# Side-chain swaps in a minibinder against a Pseudomonadota toxin

The target is a toxin from Pseudomonadota, or possibly one domain of it. Its binding site spans helix, strand and loop residues and mixes positively charged side chains with hydrophobic and aromatic ones.

Target sequence: MKRLLFSPAAQRDVEGIWEYSADQWGVDQADHYVDMIGDACTSLATRLRQGVIVDAREGYRKLLVASHAIYYRDEDEAIAIIRVLHGRQDRARNLP

The binder is a 71-residue minibinder that meets this site through its first two helices.

Starting sequence: MITYRGVEEILGEIAPKLSEEQVFDLLELMAEYEAKNELELFMDYTEEELEAMSPQEAAQVLIDYFRKANQ

All structures and binding effects described here are computed predictions and have not been measured. Each round compares a variant with the parent sequence, meaning the best design up to that point.

## Round 1: D25R

With D25R in helix 2, the design ranks higher and becomes the parent sequence. Binder Asp25 forms a salt bridge with target Arg57, whereas the new arginine only grazes that residue. Elsewhere, binder Glu8 gains a salt bridge with target Arg83. That may compensate, but the local contacts do not explain the improvement.

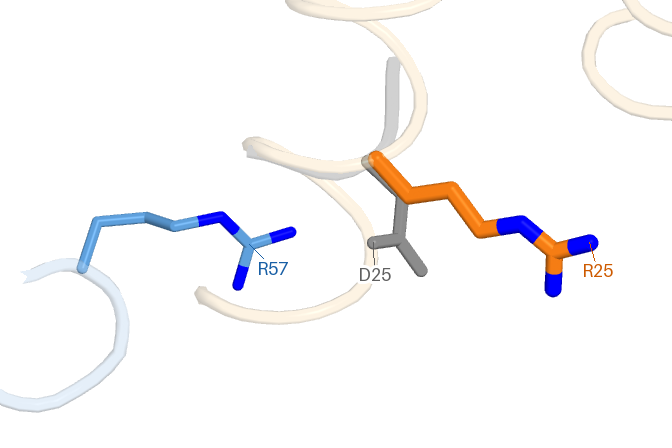
D25R beside target Arg57, with the old side chain in gray, the new one in orange and the target in blue. Throughout, dashed lines are the polar contacts of just the one model drawn; the discussion ignores those that don't recur across predictions.

## Round 2: R25D and L27I

Pairing R25D with L27I, also in helix 2, makes predicted binding stronger, and both swaps are kept. The restored Asp25 regains its salt bridge with target Arg57. Binder Leu27 rests against target Arg83, while the β-branched Ile27 also reaches target Tyr71, as binder Val23 now does.

This variant differs from the start only by L27I, so isoleucine accounts for the advantage over that design, probably through a better hydrophobic fit. The separate effect of restoring Asp25 alongside it is unknown.

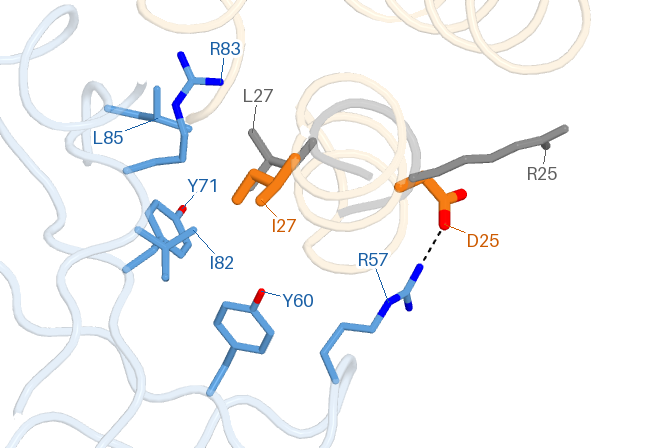
R25D and L27I with target residues including Arg57, Tyr71 and Arg83.

## Round 3: V23W

The helix 2 swap V23W ranks far lower and is dropped. Binder Val23 sits against target Tyr71, and with tryptophan there the binder has no reliable predicted placement. The indole ring is probably too large for a space that suits valine.

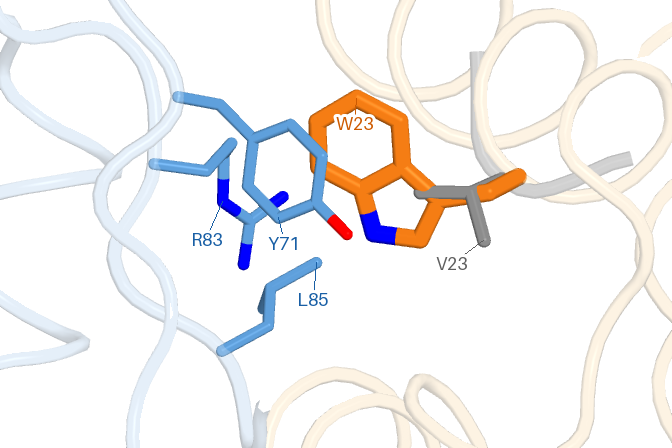
V23W laid onto the parent's pose, near target Tyr71, Arg83 and Leu85.

## Round 4: E28Y

A variant carrying E28Y in helix 2 is predicted to bind far more weakly, so Glu28 stays. This glutamate pairs with target Arg57, while the tyrosine variant yields no dependable model of the complex. A bulky neutral ring apparently cannot substitute for a carboxylate beside the positive guanidinium group.

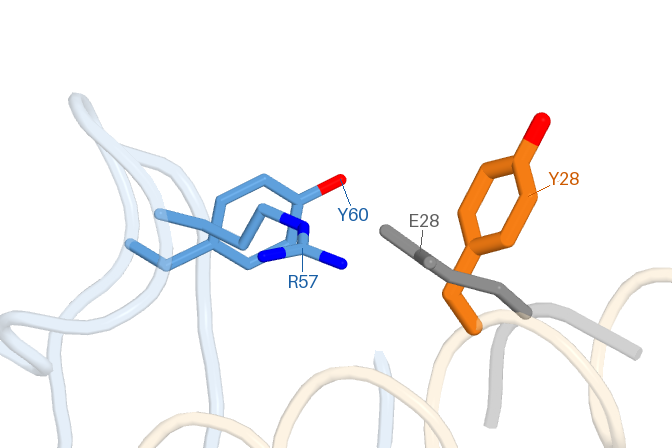
E28Y with target Arg57 and Tyr60.

## Round 5: E38G

E38G, in a binder loop, ranks higher and is carried forward. Neither glutamate nor glycine makes a lasting target contact here. However, neighboring binder Leu39 now lies against target Arg12, while binder Glu8 loses its salt bridge with target Arg83. Glycine allows backbone angles that other residues disfavor, which may let the loop bring Leu39 to the target.

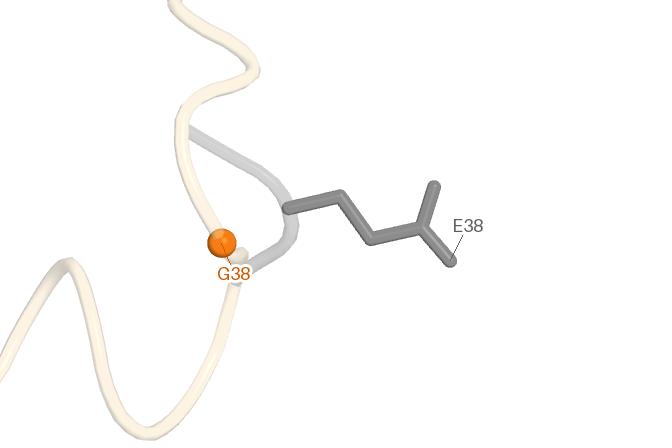
E38G, with no target residue close enough to be drawn.

## Round 6: E8L and E20I

Together, E8L in helix 1 and E20I in helix 2 make predicted binding much weaker, and neither is kept. In the parent sequence, Glu8 lies along target Arg12 and forms a salt bridge with it, and Glu20 pairs with target Lys62. The variant's placement is uncertain. Hydrocarbon side chains cannot form these charge pairs, a likely cause, although this round cannot apportion the loss between the swaps.

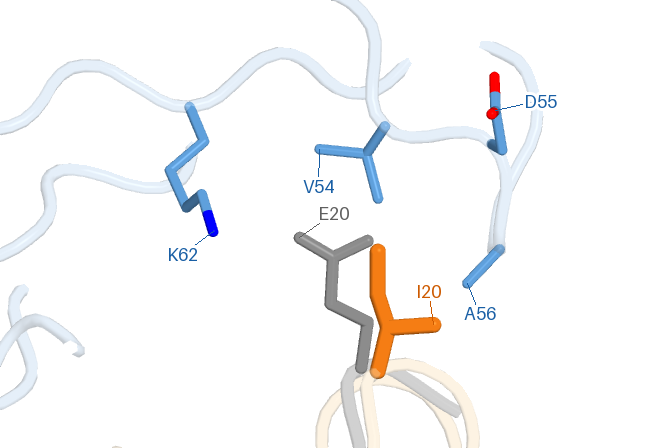
E20I laid onto the parent's pose, near target Val54, Asp55, Ala56 and Lys62.

## Round 7: E20R

On its own, E20R ranks far below the parent sequence and is discarded. It replaces the acidic partner of target Lys62 with a positive side chain, and no convincing bound arrangement emerges. Turning an attraction into a repulsion plausibly explains the result.

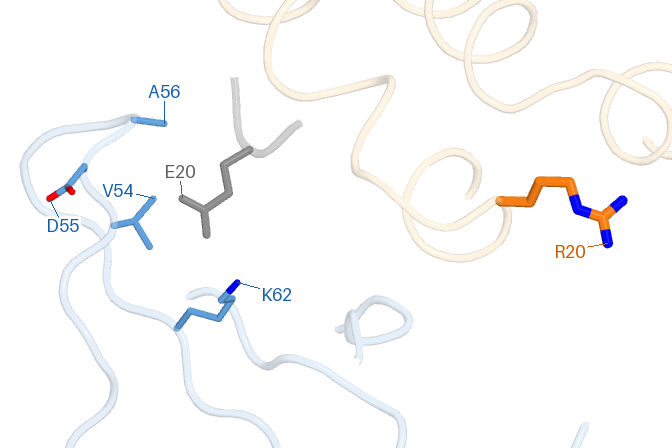
E20R superimposed on the parent's pose, with target Val54, Asp55, Ala56 and Lys62.

## Round 8: E8A and L11M

Predicted binding is far weaker with E8A and L11M in helix 1, and the parent sequence stands. Binder Ala8 loses the glutamate's packing and salt bridge with target Arg12 and only brushes target Arg83. Binder Leu11 has marginal contact with that same Arg83, and methionine adds just a faint touch on target Leu85. The lost charge pair seems the likelier cause, but neither swap is tested alone.

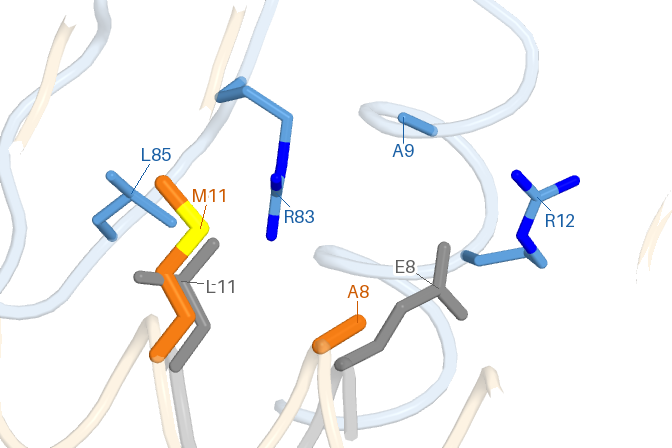
E8A and L11M with target Ala9, Arg12, Arg83 and Leu85.

## Round 9: L39D

The loop swap L39D ranks much lower and is not retained. Binder Leu39 leans on target Arg12, but aspartate makes no persistent target contact despite its complementary charge. A new hydrogen bond from binder Arg5 to the backbone of target Arg12 does not make up the difference. This suggests that position 39 contributes through nonpolar packing, which an arginine's long side chain can support.

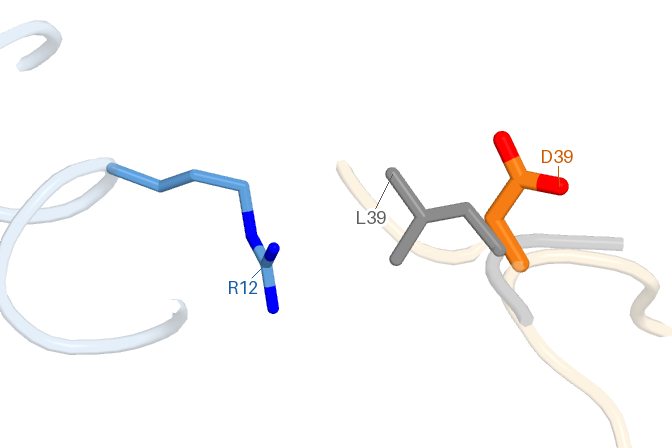
L39D beside target Arg12.

## Round 10: P16I

With P16I in helix 1, the binder is predicted to bind much more weakly, so proline remains. In the parent sequence, Pro16 nestles against target His86 and Arg88. The isoleucine variant cannot be positioned with confidence. Proline's compact ring and constrained backbone may both help this end of the helix fit.

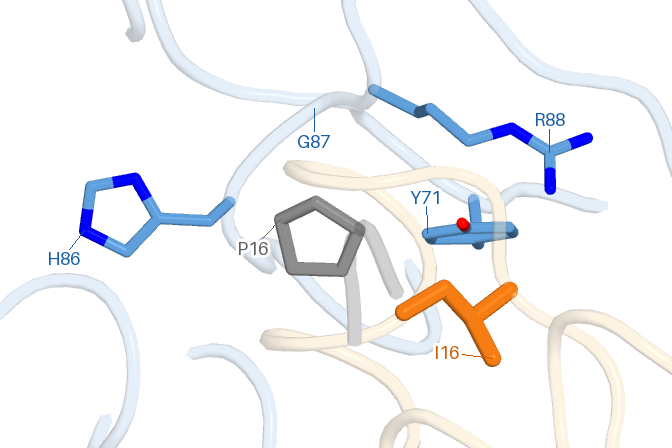
P16I laid onto the parent's pose, near target Tyr71, His86, Gly87 and Arg88.

## Round 11: L11F

L11F in helix 1 ranks about the same, and the parent sequence keeps leucine. Binder Leu11 scarcely reaches target Arg83, whereas phenylalanine lies against both Arg83 and Leu85 of the target. There appears to be room for a ring, but the added contact brings no clear predicted benefit.

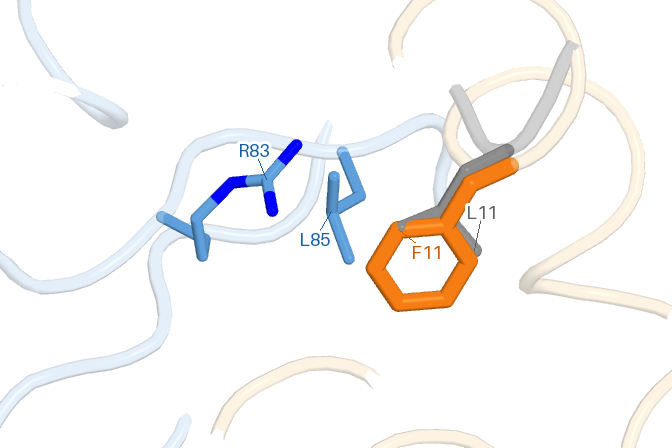
L11F with target Arg83 and Leu85.

## Round 12: E8Q

The helix 1 swap E8Q gives far weaker predicted binding and is set aside. Binder Glu8 has both packing and a salt bridge with target Arg12, while the glutamine variant lacks a well-defined bound position. Because glutamine is similar in size but neutral, the negative charge is probably what matters, consistent with the losses in the variants containing E8L and E8A.

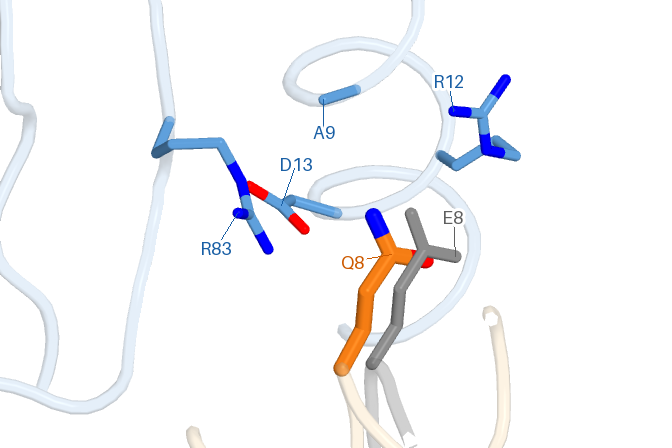
E8Q with target Ala9, Arg12, Asp13 and Arg83.

## Round 13: I27K

Introducing I27K in helix 2 ranks the design far lower, and Ile27 is retained. Isoleucine sits against target Arg83, and no trustworthy complex is predicted with lysine. Placing a positive charge next to that arginine, where leucine and isoleucine both provide nonpolar packing, is likely to be costly.

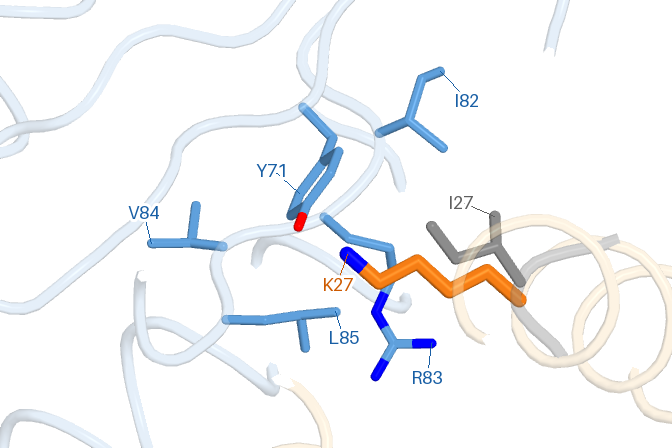
I27K superimposed on the parent's pose, with target residues including Tyr71, Arg83 and Leu85.

## Round 14: L18D

The L18D variant, altered in the loop between helices 1 and 2, is predicted to bind far more weakly and is dropped. Binder Leu18 has no sustained target contact, yet aspartate leaves the binder's placement unresolved. Interface contacts do not explain this. The leucine may help hold the two helices in their binding arrangement.

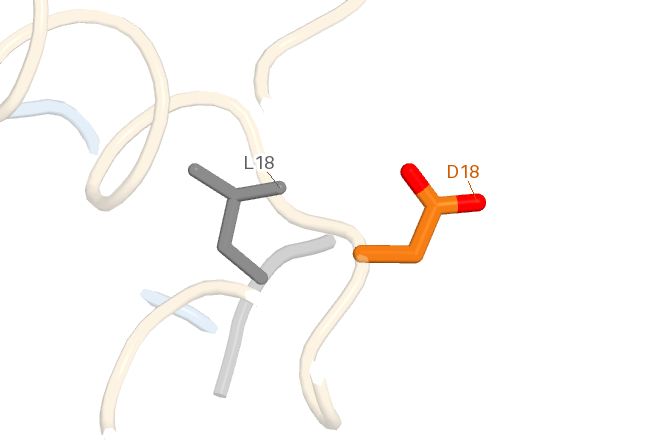
L18D laid onto the parent's pose, with no target residue near enough to show.

## Round 15: G12Q

G12Q in helix 1 makes predicted binding far stronger, and this variant becomes the parent sequence. Binder Gly12 offers only a backbone hydrogen bond to the backbone of target His86. Glutamine hydrogen-bonds to target Asp13 and to the backbone of target Val84 and His86, and it rests against target Leu85. Its amide can both donate and accept hydrogen bonds, which probably suits the available backbone groups of this strand.

Elsewhere, binder Glu8 regains its salt bridge with target Arg83. Target Leu85 also gains contact with binder Ile27 while losing it with binder Ala15.

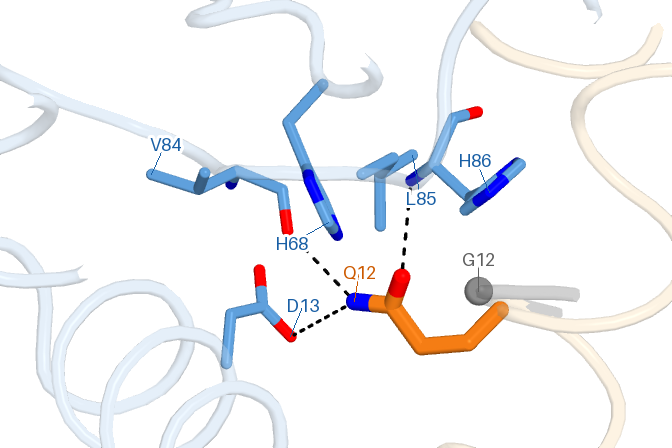
G12Q with target Asp13, His68, Val84, Leu85 and His86.

## Round 16: F24R

F24R in helix 2 ranks far lower, leaving the parent sequence unchanged. Binder Phe24 fits among target Val54, Arg57, Tyr60 and Tyr71, and the arginine variant has no reliably modelled binding mode. The swap likely sacrifices aromatic packing while bringing a like charge close to target Arg57.

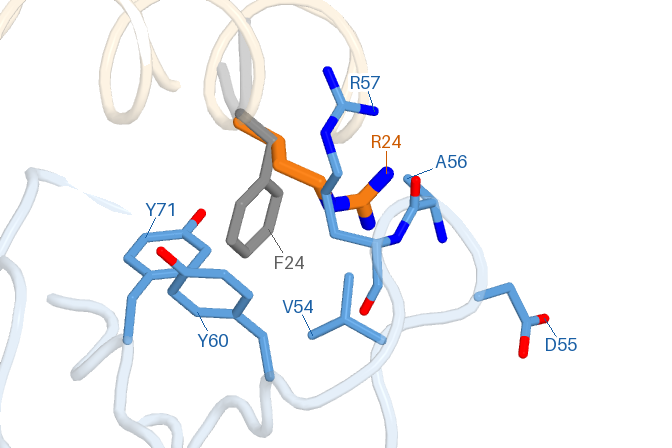
F24R laid onto the parent's pose, with target residues including Val54, Arg57, Tyr60 and Tyr71.

## The design with G12Q, L27I and E38G

The best design overall is the round 15 variant. It differs from the start by G12Q, L27I and E38G and is predicted to bind far more tightly, with a confidently modelled interface.

Final sequence: MITYRGVEEILQEIAPKLSEEQVFDLIELMAEYEAKNGLELFMDYTEEELEAMSPQEAAQVLIDYFRKANQ

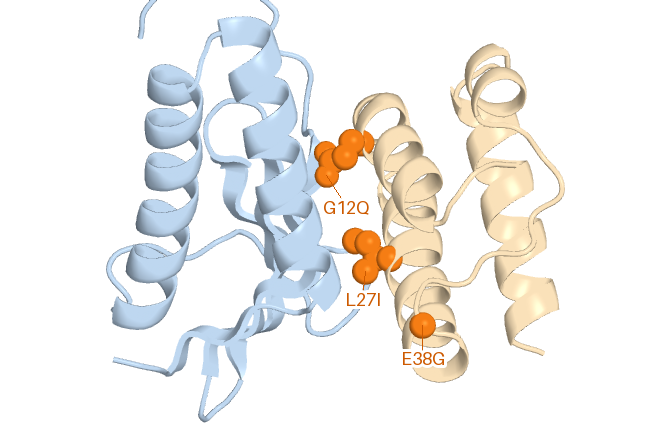
The final complex, with the target in pale blue, the binder in pale orange and the side chains changed by G12Q, L27I and E38G as orange spheres.

## What the predictions favor against this target

The predictions favor acidic binder residues facing the target's basic ones. Binder Glu8 pairs with target Arg12 and Arg83, Glu20 with target Lys62, and Glu28 with target Arg57. Binder Glu21 and Glu34 add salt bridges that no swap tests, while the one from Asp25 appears dispensable.

Alongside these charges, the favored binder has closely fitted nonpolar side chains: aromatic Phe24, small Val23 and branched Ile27 around target Tyr71, Pro16 against target His86, and Leu39 against target Arg12. Glutamine is preferred at binder position 12, where it hydrogen-bonds to the target strand, and glycine at loop position 38. Position 11 accepts leucine or phenylalanine.

The predictions argue against removing the binder's negative charge at position 8 or 28, placing positive charge at 20, 24 or 27, and crowding position 23 with tryptophan. They also disfavor isoleucine in place of Pro16 and aspartate in place of Leu18 or Leu39, even though Leu18 lies outside the direct interface.